The starting design was an antibody Fv set against the protein component of bacterial ribonuclease P. Every structure and effect on binding described here was computed, not measured.

The target sequence: MFPMVHRLRHEKDVARVLKSKKGAFDSACGIKMTPNGLAISRFSVVVGKKVSKSAVVRNRIRRQYREIIRLRIPLLSTGYDVLFLTAKPALTLDYAQKEAGLLRTLRKAGLLTASHSANPALPKNPVV

The starting design: VH: QITLKESGPTLVKPTQTLTLTCTFSGFSLSTPGVGVSWIRQPPGKALEWLASIYWNNYKYNNPSLKSRLTVTKDTSKNQVVLTMTNMDPVDTATYYCARGYRTLERFWPADVWGQGTLVTVSS VL: DIQMTQSPSSLSTSVGDRVTITCRASQGVYNLLAWYQQKPGKAPKLLIYAASNLQSGVASRFSGSGSGTDFTFTISSLQPEDVATYFCQQLYSYPLTFGQGTKLEIK

Here is the predicted structure of the unmutated complex.
């Protein structure tokens, strides 16, 4: 789960992000985003019934993507409400494939800067 | 050892542009999760956040100062520069630069501060 | 803008006393709140981050609590070196506003 402060939960906020033209396409998990005026970003992973009719499968996919994002929250741009929109190709990806694809898509969306390495290290507590 | 130091003019006339440089050591602004903020304090008054610039080149300015503020960085020189236009006597304050870093549990609190520089704006 | 209101504005008390300072946000800021100590003529020093986490190297007599809009900073047993002005800051929404400060003195 994301920390409470990073959860995009309210229907009006989700609807606002869905209307945005800003983001990045990916066949398995695309991104839509819009500015939120906060010093933090908020995230939601959407796994619809078009991806799988099994709730167990949808919840597993949702948890996998949430974990990939959660570990990178300190490295991501702030000030955006962000939706991760999964599609059926996500069913065929393992965790490492989901991770590689999502990192690539985050860079395309401008949420993870290109000045980092292609596969940035995931600090639990980055010390500066 | 992490240090920051503010440098620039200490006396500025009204309407002039102030340029302050924050030179730091012991960390890099290219390190993910790092940011530098400018904060000022008029004599005897509260602290006021002015601007922040982050490792990913994102920048945020206090909207009460609108387009008067510009913040830039030079990562190779370990410097952050604040430019503030159209100075006025009410802008007389001690100006600080400060570092913050982000984790899941931290949200860029200013954990190391420069000593500050007093900038006086008068005729 | 989120306004941060500290109470009291000033406080005079004795060495060894428990000191409590409050900070109220005009809107919810979760736990994105920091406490700073500023001694006369010096830059502020971070004491508490994320409302309740003690910064490395800070004495254990300092603590913080709260979330949302209401926050409390406590010195369990006041020491002479704790004479300072204390500030809270919210880190949730730009602009990143500070409280007006609480001046702490030894009577």
């Amino acid at each position: 789960m994301f920390p409470m402060v990073h959860r995009l939960r309210h229907e009006k906020d989700v609807a606002r992000v869905l209307k945005s033209k800003k983001g990045a396409f990916d066949s398995a998990c695309g991104i839509k985003m819009t500015p939120n005026g906060l010093a933090i970003s908020r995230f939601s992973v959407v796994v619809g019934k078009k991806v799988s009719k099994s709730a167990v499968v949808r919840n597993r996919i949702r948890r996998q993507y949430r974990e990939i994002i959660r570990l990178r929250i300190p490295l991501l741009s702030t000030g955006y409400d962000v939706l991760f929109l999964t599609a059926k190709p996500a069913l065929t990806l393992d965790y490492a494939q989901k991770e590689a694809g999502l990192l690539r898509t985050l860079r395309k969306a401008g949420l993870l800067t290109a000045s980092h390495s292609a596969n940035p290290a995931l600090p639990k507590n980055p010390v500066v | 050892q992490i240090t920051l130091k503010e440098s620039g003019p200490t006396l500025v006339k009204p309407t002039q542009t102030l340029t302050l440089t924050c030179t730091f050591s012991g960390f890099s602004l290219s390190t993910p999760g790092v940011g530098v903020s400018w904060i000022r304090q008029p004599p005897g008054k509260a602290l006021e956040w002015l601007a922040s610039i982050y490792w990913n080149n994102y920048k945020y300015n206090n909207p009460s100062l609108k387009s008067r503020l510009t913040v830039t960085k030079d990562t190779s020189k370990n410097q952050v520069v604040l430019t503030m236009t159209n100075m006025d006597p009410v802008d007389t304050a001690t100006y600080y630069c400060a570092r913050g870093y982000r984790t899941l549990e931290r949200f860029w609190p200013a954990d190391v501060w420069g000593q500050g520089t007093l900038v006086t704006v008068s005729s | 803008d989120i306004q941060m209101t500290q109470s009291p504005s000033s406080l005079s008390t004795s060495v060894g006393d428990r000191v409590t300072i409050t900070c109220r946000a005009s809107q919810g800021v979760y736990n994105l709140l920091a406490w700073y100590q500023q001694k006369p003529g010096k830059a502020p020093k971070l004491l508490i981050y994320a409302a309740s986490n003690l910064q490395s190297g800070v004495a254990s007599r300092f603590s913080g609590s709260g979330s949302g809009t209401d926050f409390t900073f406590t010195i369990s047993s006041l020491q002479p070196e704790d004479v300072a002005t204390y500030f809270c800051q919210q880190l949730y929404s730009y602009p990143l506003t500070f409280g007006q400060g609480t001046k702490l003195e030894i009577k």

Numbering runs sequentially along each chain; binder residues carry VH or VL, and all others are the target's.

VH lay along the stretch from Ile73 to Tyr80, with CDR-H2 against Leu75, Ser77 and Thr78. From CDR-H3, VH Arg102 hydrogen-bonded to His6, and VH Leu104 rested on Ile73 and Pro74. VL covered a largely nonpolar patch formed by Met4, Val5, Leu38, Ala39 and Ile40.

The first step examined VH Tyr101Gly with VH Arg102Gln, and the result was a large predicted loss of binding relative to the start. The arginine had held His6 and Ile73, while the tyrosine had grazed Pro126. The variant could not be placed reliably, and this step alone could not divide the blame.

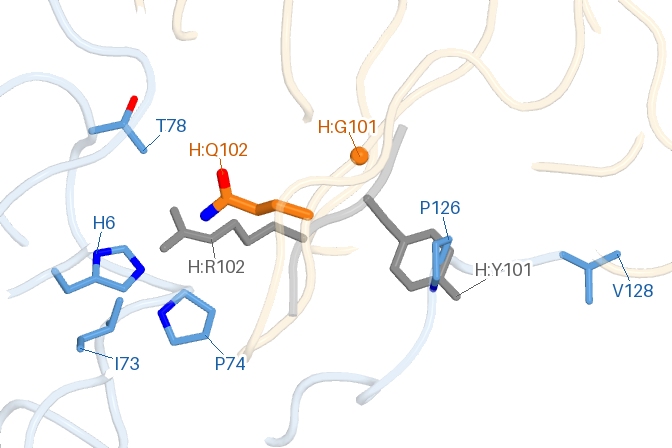
VH Tyr101Gly and VH Arg102Gln near His6, Ile73 and Pro126, with old side chains gray, new ones orange and target residues blue. Only one of the repeated predictions is pictured each time, with dashes for its possible hydrogen bonds; a bond that most other predictions lack is treated as absent in the text.

Step two took VH Arg102Gln alone, and the prediction was strongly affinity-reducing. Again no dependable pose emerged. Glutamine is shorter and uncharged, so it probably could not reach His6 while lying against Ile73.

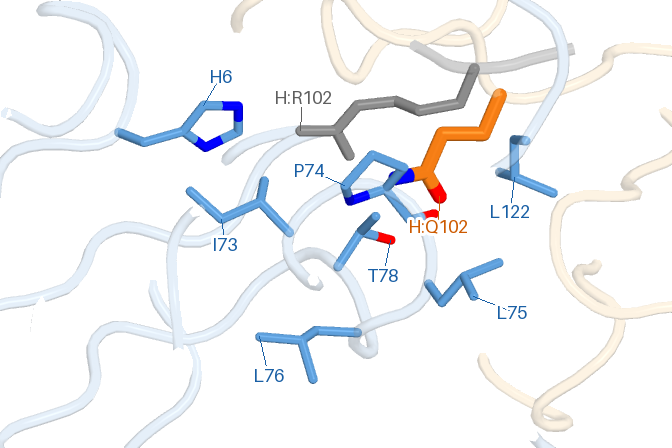
VH Arg102Gln with His6, Ile73 and Pro74.

Swapping in VH Gly33Tyr and VH Tyr60Phe was predicted to leave a much weaker binder. Phenylalanine lacked the hydroxyl for hydrogen bonding to Thr78, and a bulky ring replaced a glycine that had brushed Pro74. Either might have hurt, but there was no trustworthy pose to consult.

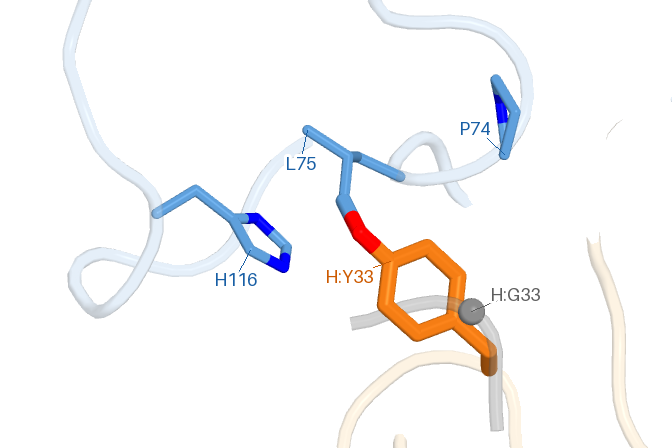
VH Gly33Tyr with Pro74, Leu75 and His116.

Step four examined VH Tyr60Arg, and computed binding showed a gain over the start. The tyrosine's hydrogen bonds to Thr78 disappeared, and arginine found no lasting partner. Nearby, VH Tyr58 moved from Ser77 onto Thr78 and Gly79. These contacts did not clearly explain the gain, but the variant became the running best.

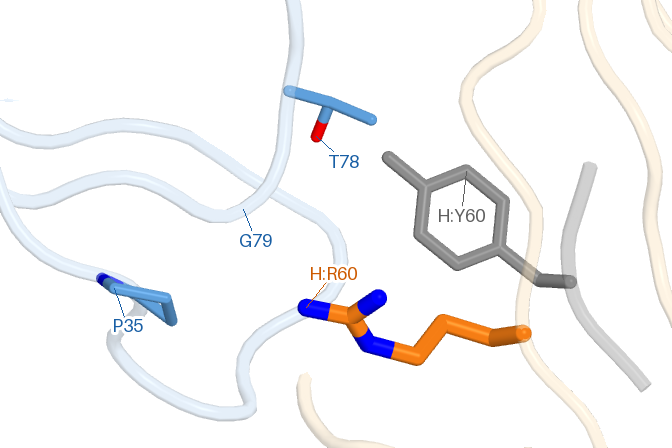
VH Tyr60Arg with Pro35, Thr78 and Gly79.

On that background, VH Pro32Leu with VH Thr103Tyr was predicted to be sharply affinity-reducing. The proline had rested on Leu75, and the threonine had skimmed Pro74, Lys124 and Pro126. The variant's placement was uncertain; lost loop rigidity and added bulk were both plausible causes.

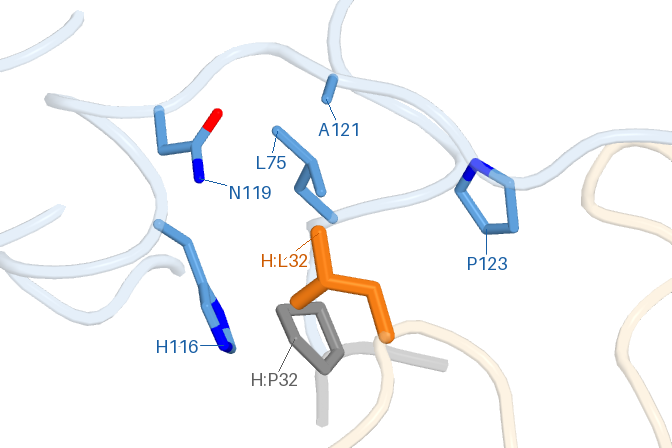
VH Pro32Leu with Leu75 and His116.

Introducing VH Trp55Met and VL Leu96Trp left a weaker binder in the model. The VH tryptophan had covered Leu75 and Leu76, whereas methionine met Thr113; the new VL tryptophan settled against Ala39. Despite fresh hydrogen bonds to the target backbone, losing the leucine cover and the bond from VH Arg102 to His6 may have mattered more.

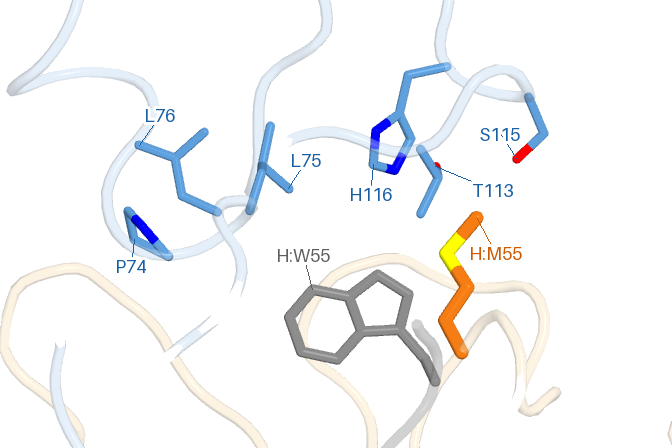
VH Trp55Met with Leu75, Leu76 and Thr113.

Step seven examined VH Tyr58Phe with VH Leu104Met, and predicted binding rose above the running best. Phenylalanine kept Thr78 but let go of Gly79. Methionine kept Pro74 and also reached Pro3, as a longer, flexible nonpolar chain can. Neither was tested alone, and both were carried forward.

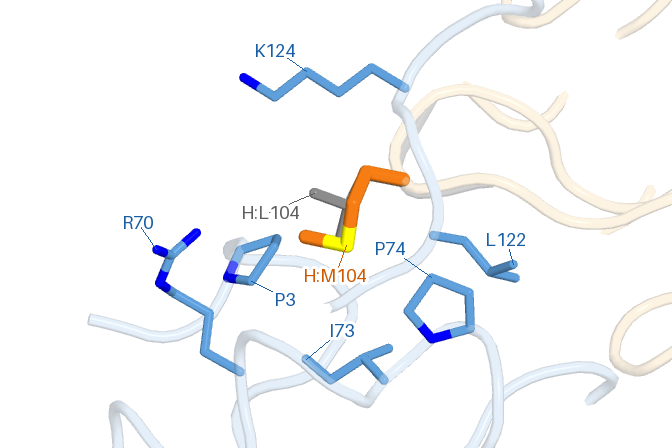
VH Leu104Met with Pro3, Ile73 and Pro74.

For VH Tyr101Gly alone, the computed verdict was strongly affinity-reducing. The ring had lain against Pro126, and glycine made no stable contact. VH Arg102 also lost His6 and Pro74, and VH Trp108 traded Thr78 for Pro126, suggesting that the tyrosine helped hold CDR-H3 in shape.

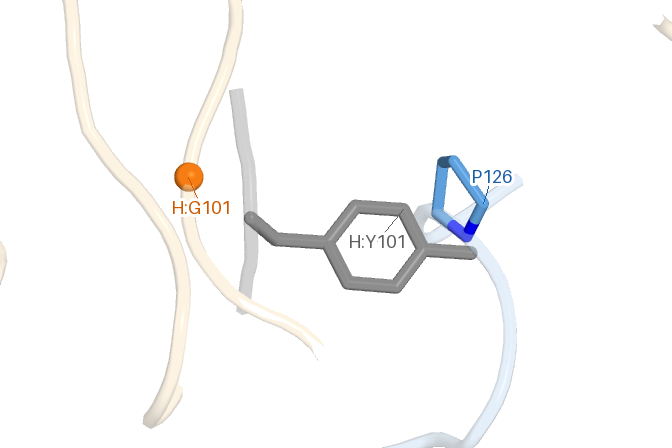
VH Tyr101Gly with Pro126.

Swapping in VH Arg102Gln and VL Tyr30Ser gave a far weaker predicted binder. Glutamine lost the His6 hydrogen bond and only brushed its neighbours. Serine scarcely reached Val5, where tyrosine had covered both Met4 and Val5. Since the glutamine had already been costly alone, the serine's share remained unknown.

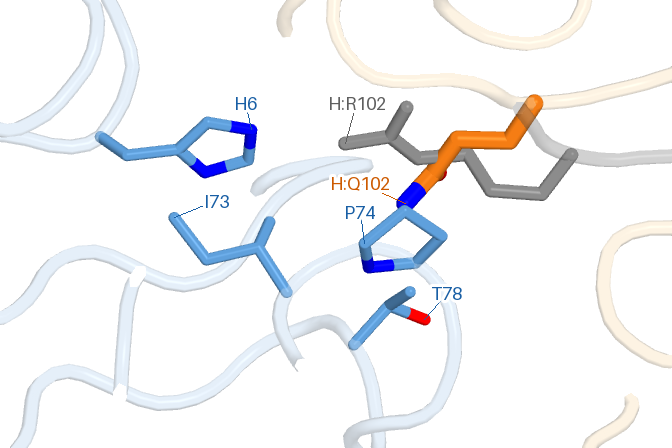
VH Arg102Gln with His6, Ile73, Pro74 and Thr78.

Step ten examined VH Phe107Pro with VL Tyr92Asn, and modelled binding fell far below the running best. Both rings had pressed against Val5 and Ile40, and the tyrosine also against Leu38. No reliable pose was found, perhaps because this nonpolar patch had lost so much aromatic cover.

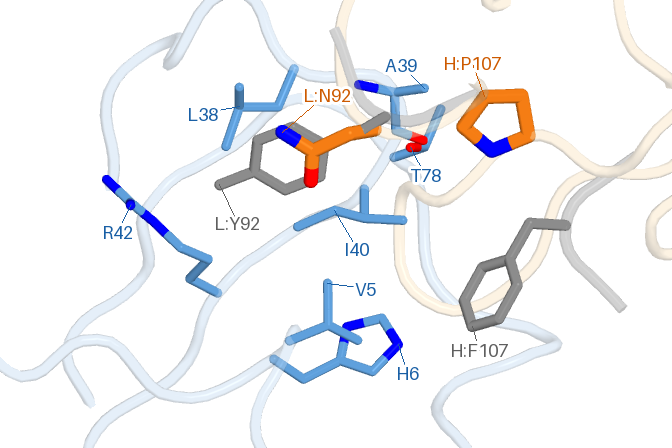
VH Phe107Pro and VL Tyr92Asn, laid onto the earlier design's pose, with Val5, Leu38 and Ile40.

The prediction for VH Pro32Thr with VL Leu91Trp was heavily affinity-reducing. The proline had leaned on His116, and the leucine had just reached Ala39. A loosened loop or a crowded tryptophan could have been responsible, but the complex was too uncertain to tell.

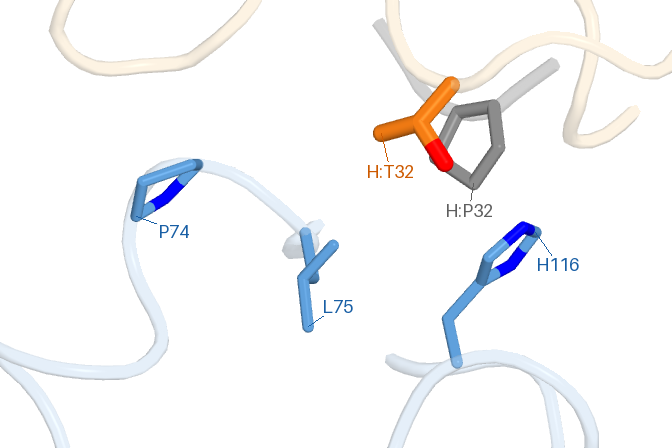
VH Pro32Thr with Pro74, Leu75 and His116.

Bringing in VH Phe58Gln and VH Arg99Lys produced a stronger predicted binder. Phenylalanine had simply rested on Thr78; glutamine lay against Ser77 and hydrogen-bonded to the backbone and side chain of Thr78. VH Arg60 now bonded to that backbone too, although VH Asn56 lost its bond to Ser77. An amide seemed to suit this polar loop. VH position 99 had no persistent target contact before or after, but could have contributed indirectly. Both substitutions joined the running best.

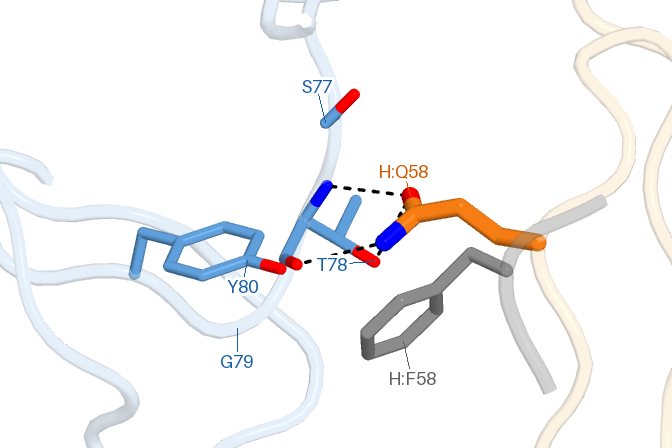
VH Phe58Gln with Ser77, Thr78 and Gly79.

Step thirteen examined VH Pro32Trp with VL Tyr92Trp, and the result was a large loss in expected binding. The VH tryptophan engaged Leu75 and His116, where proline had only grazed Leu75. The VL tryptophan kept all the tyrosine's partners, while Val5 exchanged VL Leu32 for VH Phe107. The contacts did not explain this loss.

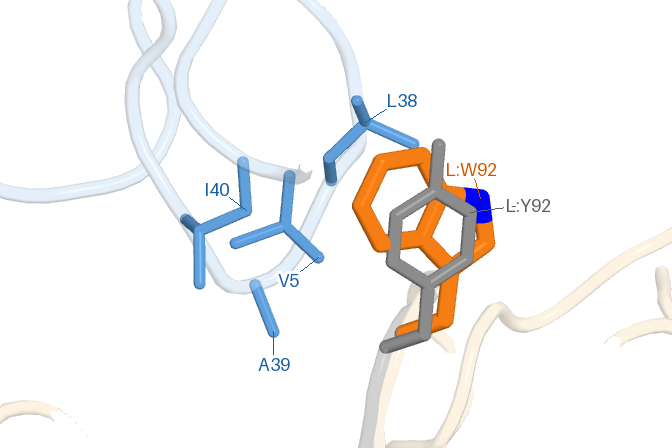
VL Tyr92Trp with Val5, Leu38, Ala39 and Ile40.

VH Gly33Glu with VL Ser93Asp was computed to be strongly affinity-reducing. The glycine had sat at the edge of Leu75, and the serine beside Gly37, Leu38 and Ala39. No convincing pose remained, possibly because these neighbours offered nothing to balance the new negative charges.

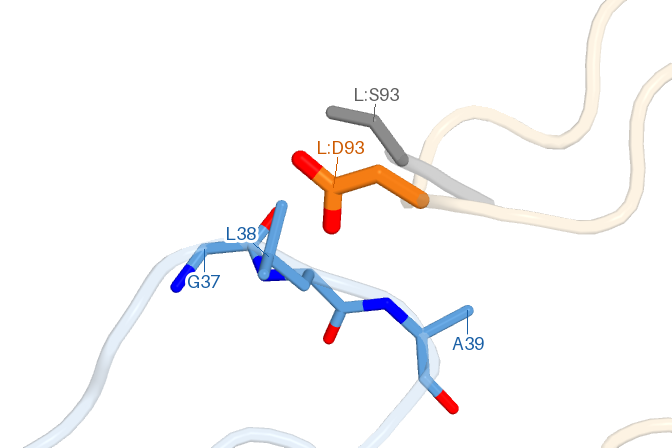
VL Ser93Asp, laid onto the earlier design's pose, with Gly37, Leu38 and Ala39.

Swapping in VH Trp55Met and VL Tyr92Leu left a much weaker binder by prediction. Methionine lost Leu75. Leucine kept Ile40 and the backbone hydrogen bond with Ala39, but gave up Val5 and Leu38. The binder shifted, drawing VH Met104 toward His6 and Ile40 and costing CDR-H2 hydrogen bonds to Thr78. The broad rings may have helped fix its orientation.

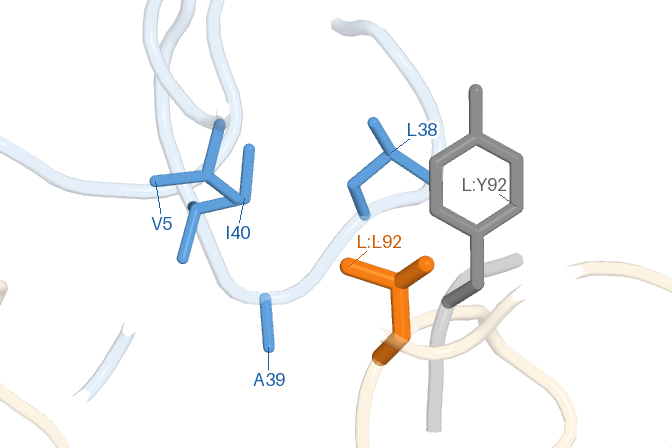
VL Tyr92Leu with Val5, Leu38, Ala39 and Ile40.

Step sixteen examined VH Gln58His, and predicted binding showed a loss against the running best. Histidine stayed against Ser77 but made none of glutamine's hydrogen bonds to Thr78. Its rigid ring presumably could not position its polar atoms as the flexible amide had.

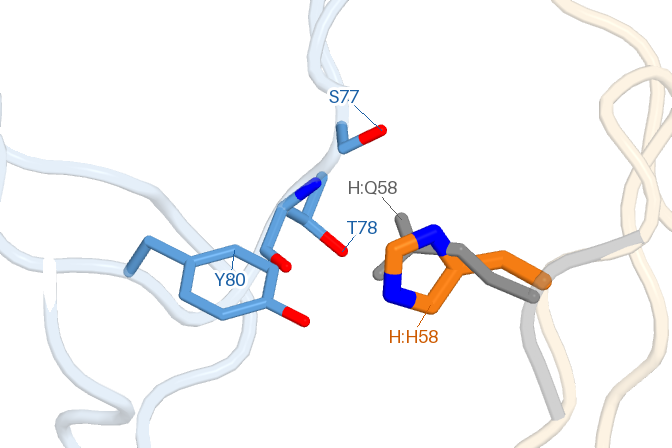
VH Gln58His with Ser77, Thr78 and Tyr80.

The best design overall was therefore that of step twelve. Relative to the start, it carried VH Tyr58Gln, VH Tyr60Arg, VH Arg99Lys and VH Leu104Met, with far better predicted binding and a confidently modelled interface.

Its sequence: VH: QITLKESGPTLVKPTQTLTLTCTFSGFSLSTPGVGVSWIRQPPGKALEWLASIYWNNQKRNNPSLKSRLTVTKDTSKNQVVLTMTNMDPVDTATYYCAKGYRTMERFWPADVWGQGTLVTVSS VL: DIQMTQSPSSLSTSVGDRVTITCRASQGVYNLLAWYQQKPGKAPKLLIYAASNLQSGVASRFSGSGSGTDFTFTISSLQPEDVATYFCQQLYSYPLTFGQGTKLEIK

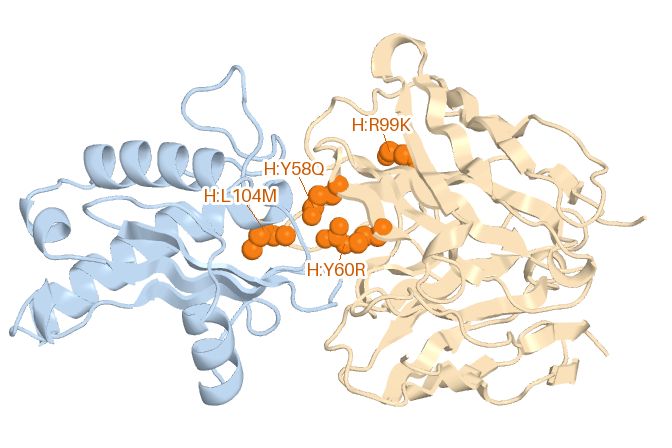
The whole final complex, with the target pale blue, the binder pale orange and side chains that differ from the start as orange spheres.

So what did this target want? At the Ser77 and Thr78 loop, the predictions favored flexible hydrogen-bonding side chains, VH Gln58 and VH Arg60. Around Ile73 to Leu75 they favored nonpolar cover from VH Trp55 and VH Met104, though neither was tested in isolation. In CDR-H3, single substitutions made the clearest case for keeping VH Arg102, which reached His6, and VH Tyr101 beside it. Over the Val5 and Ile40 patch, the favored designs retained aromatic rings at VL Tyr30, VL Tyr92 and VH Phe107.

The predictions argued against glycine at VH 101, glutamine at VH 102 and histidine in place of VH Gln58. They also disfavored every variant that replaced VH Pro32, VH Gly33, VH Trp55 or VL Tyr92, although those substitutions always came with another. Adding bulk or contacts did not by itself improve predicted binding.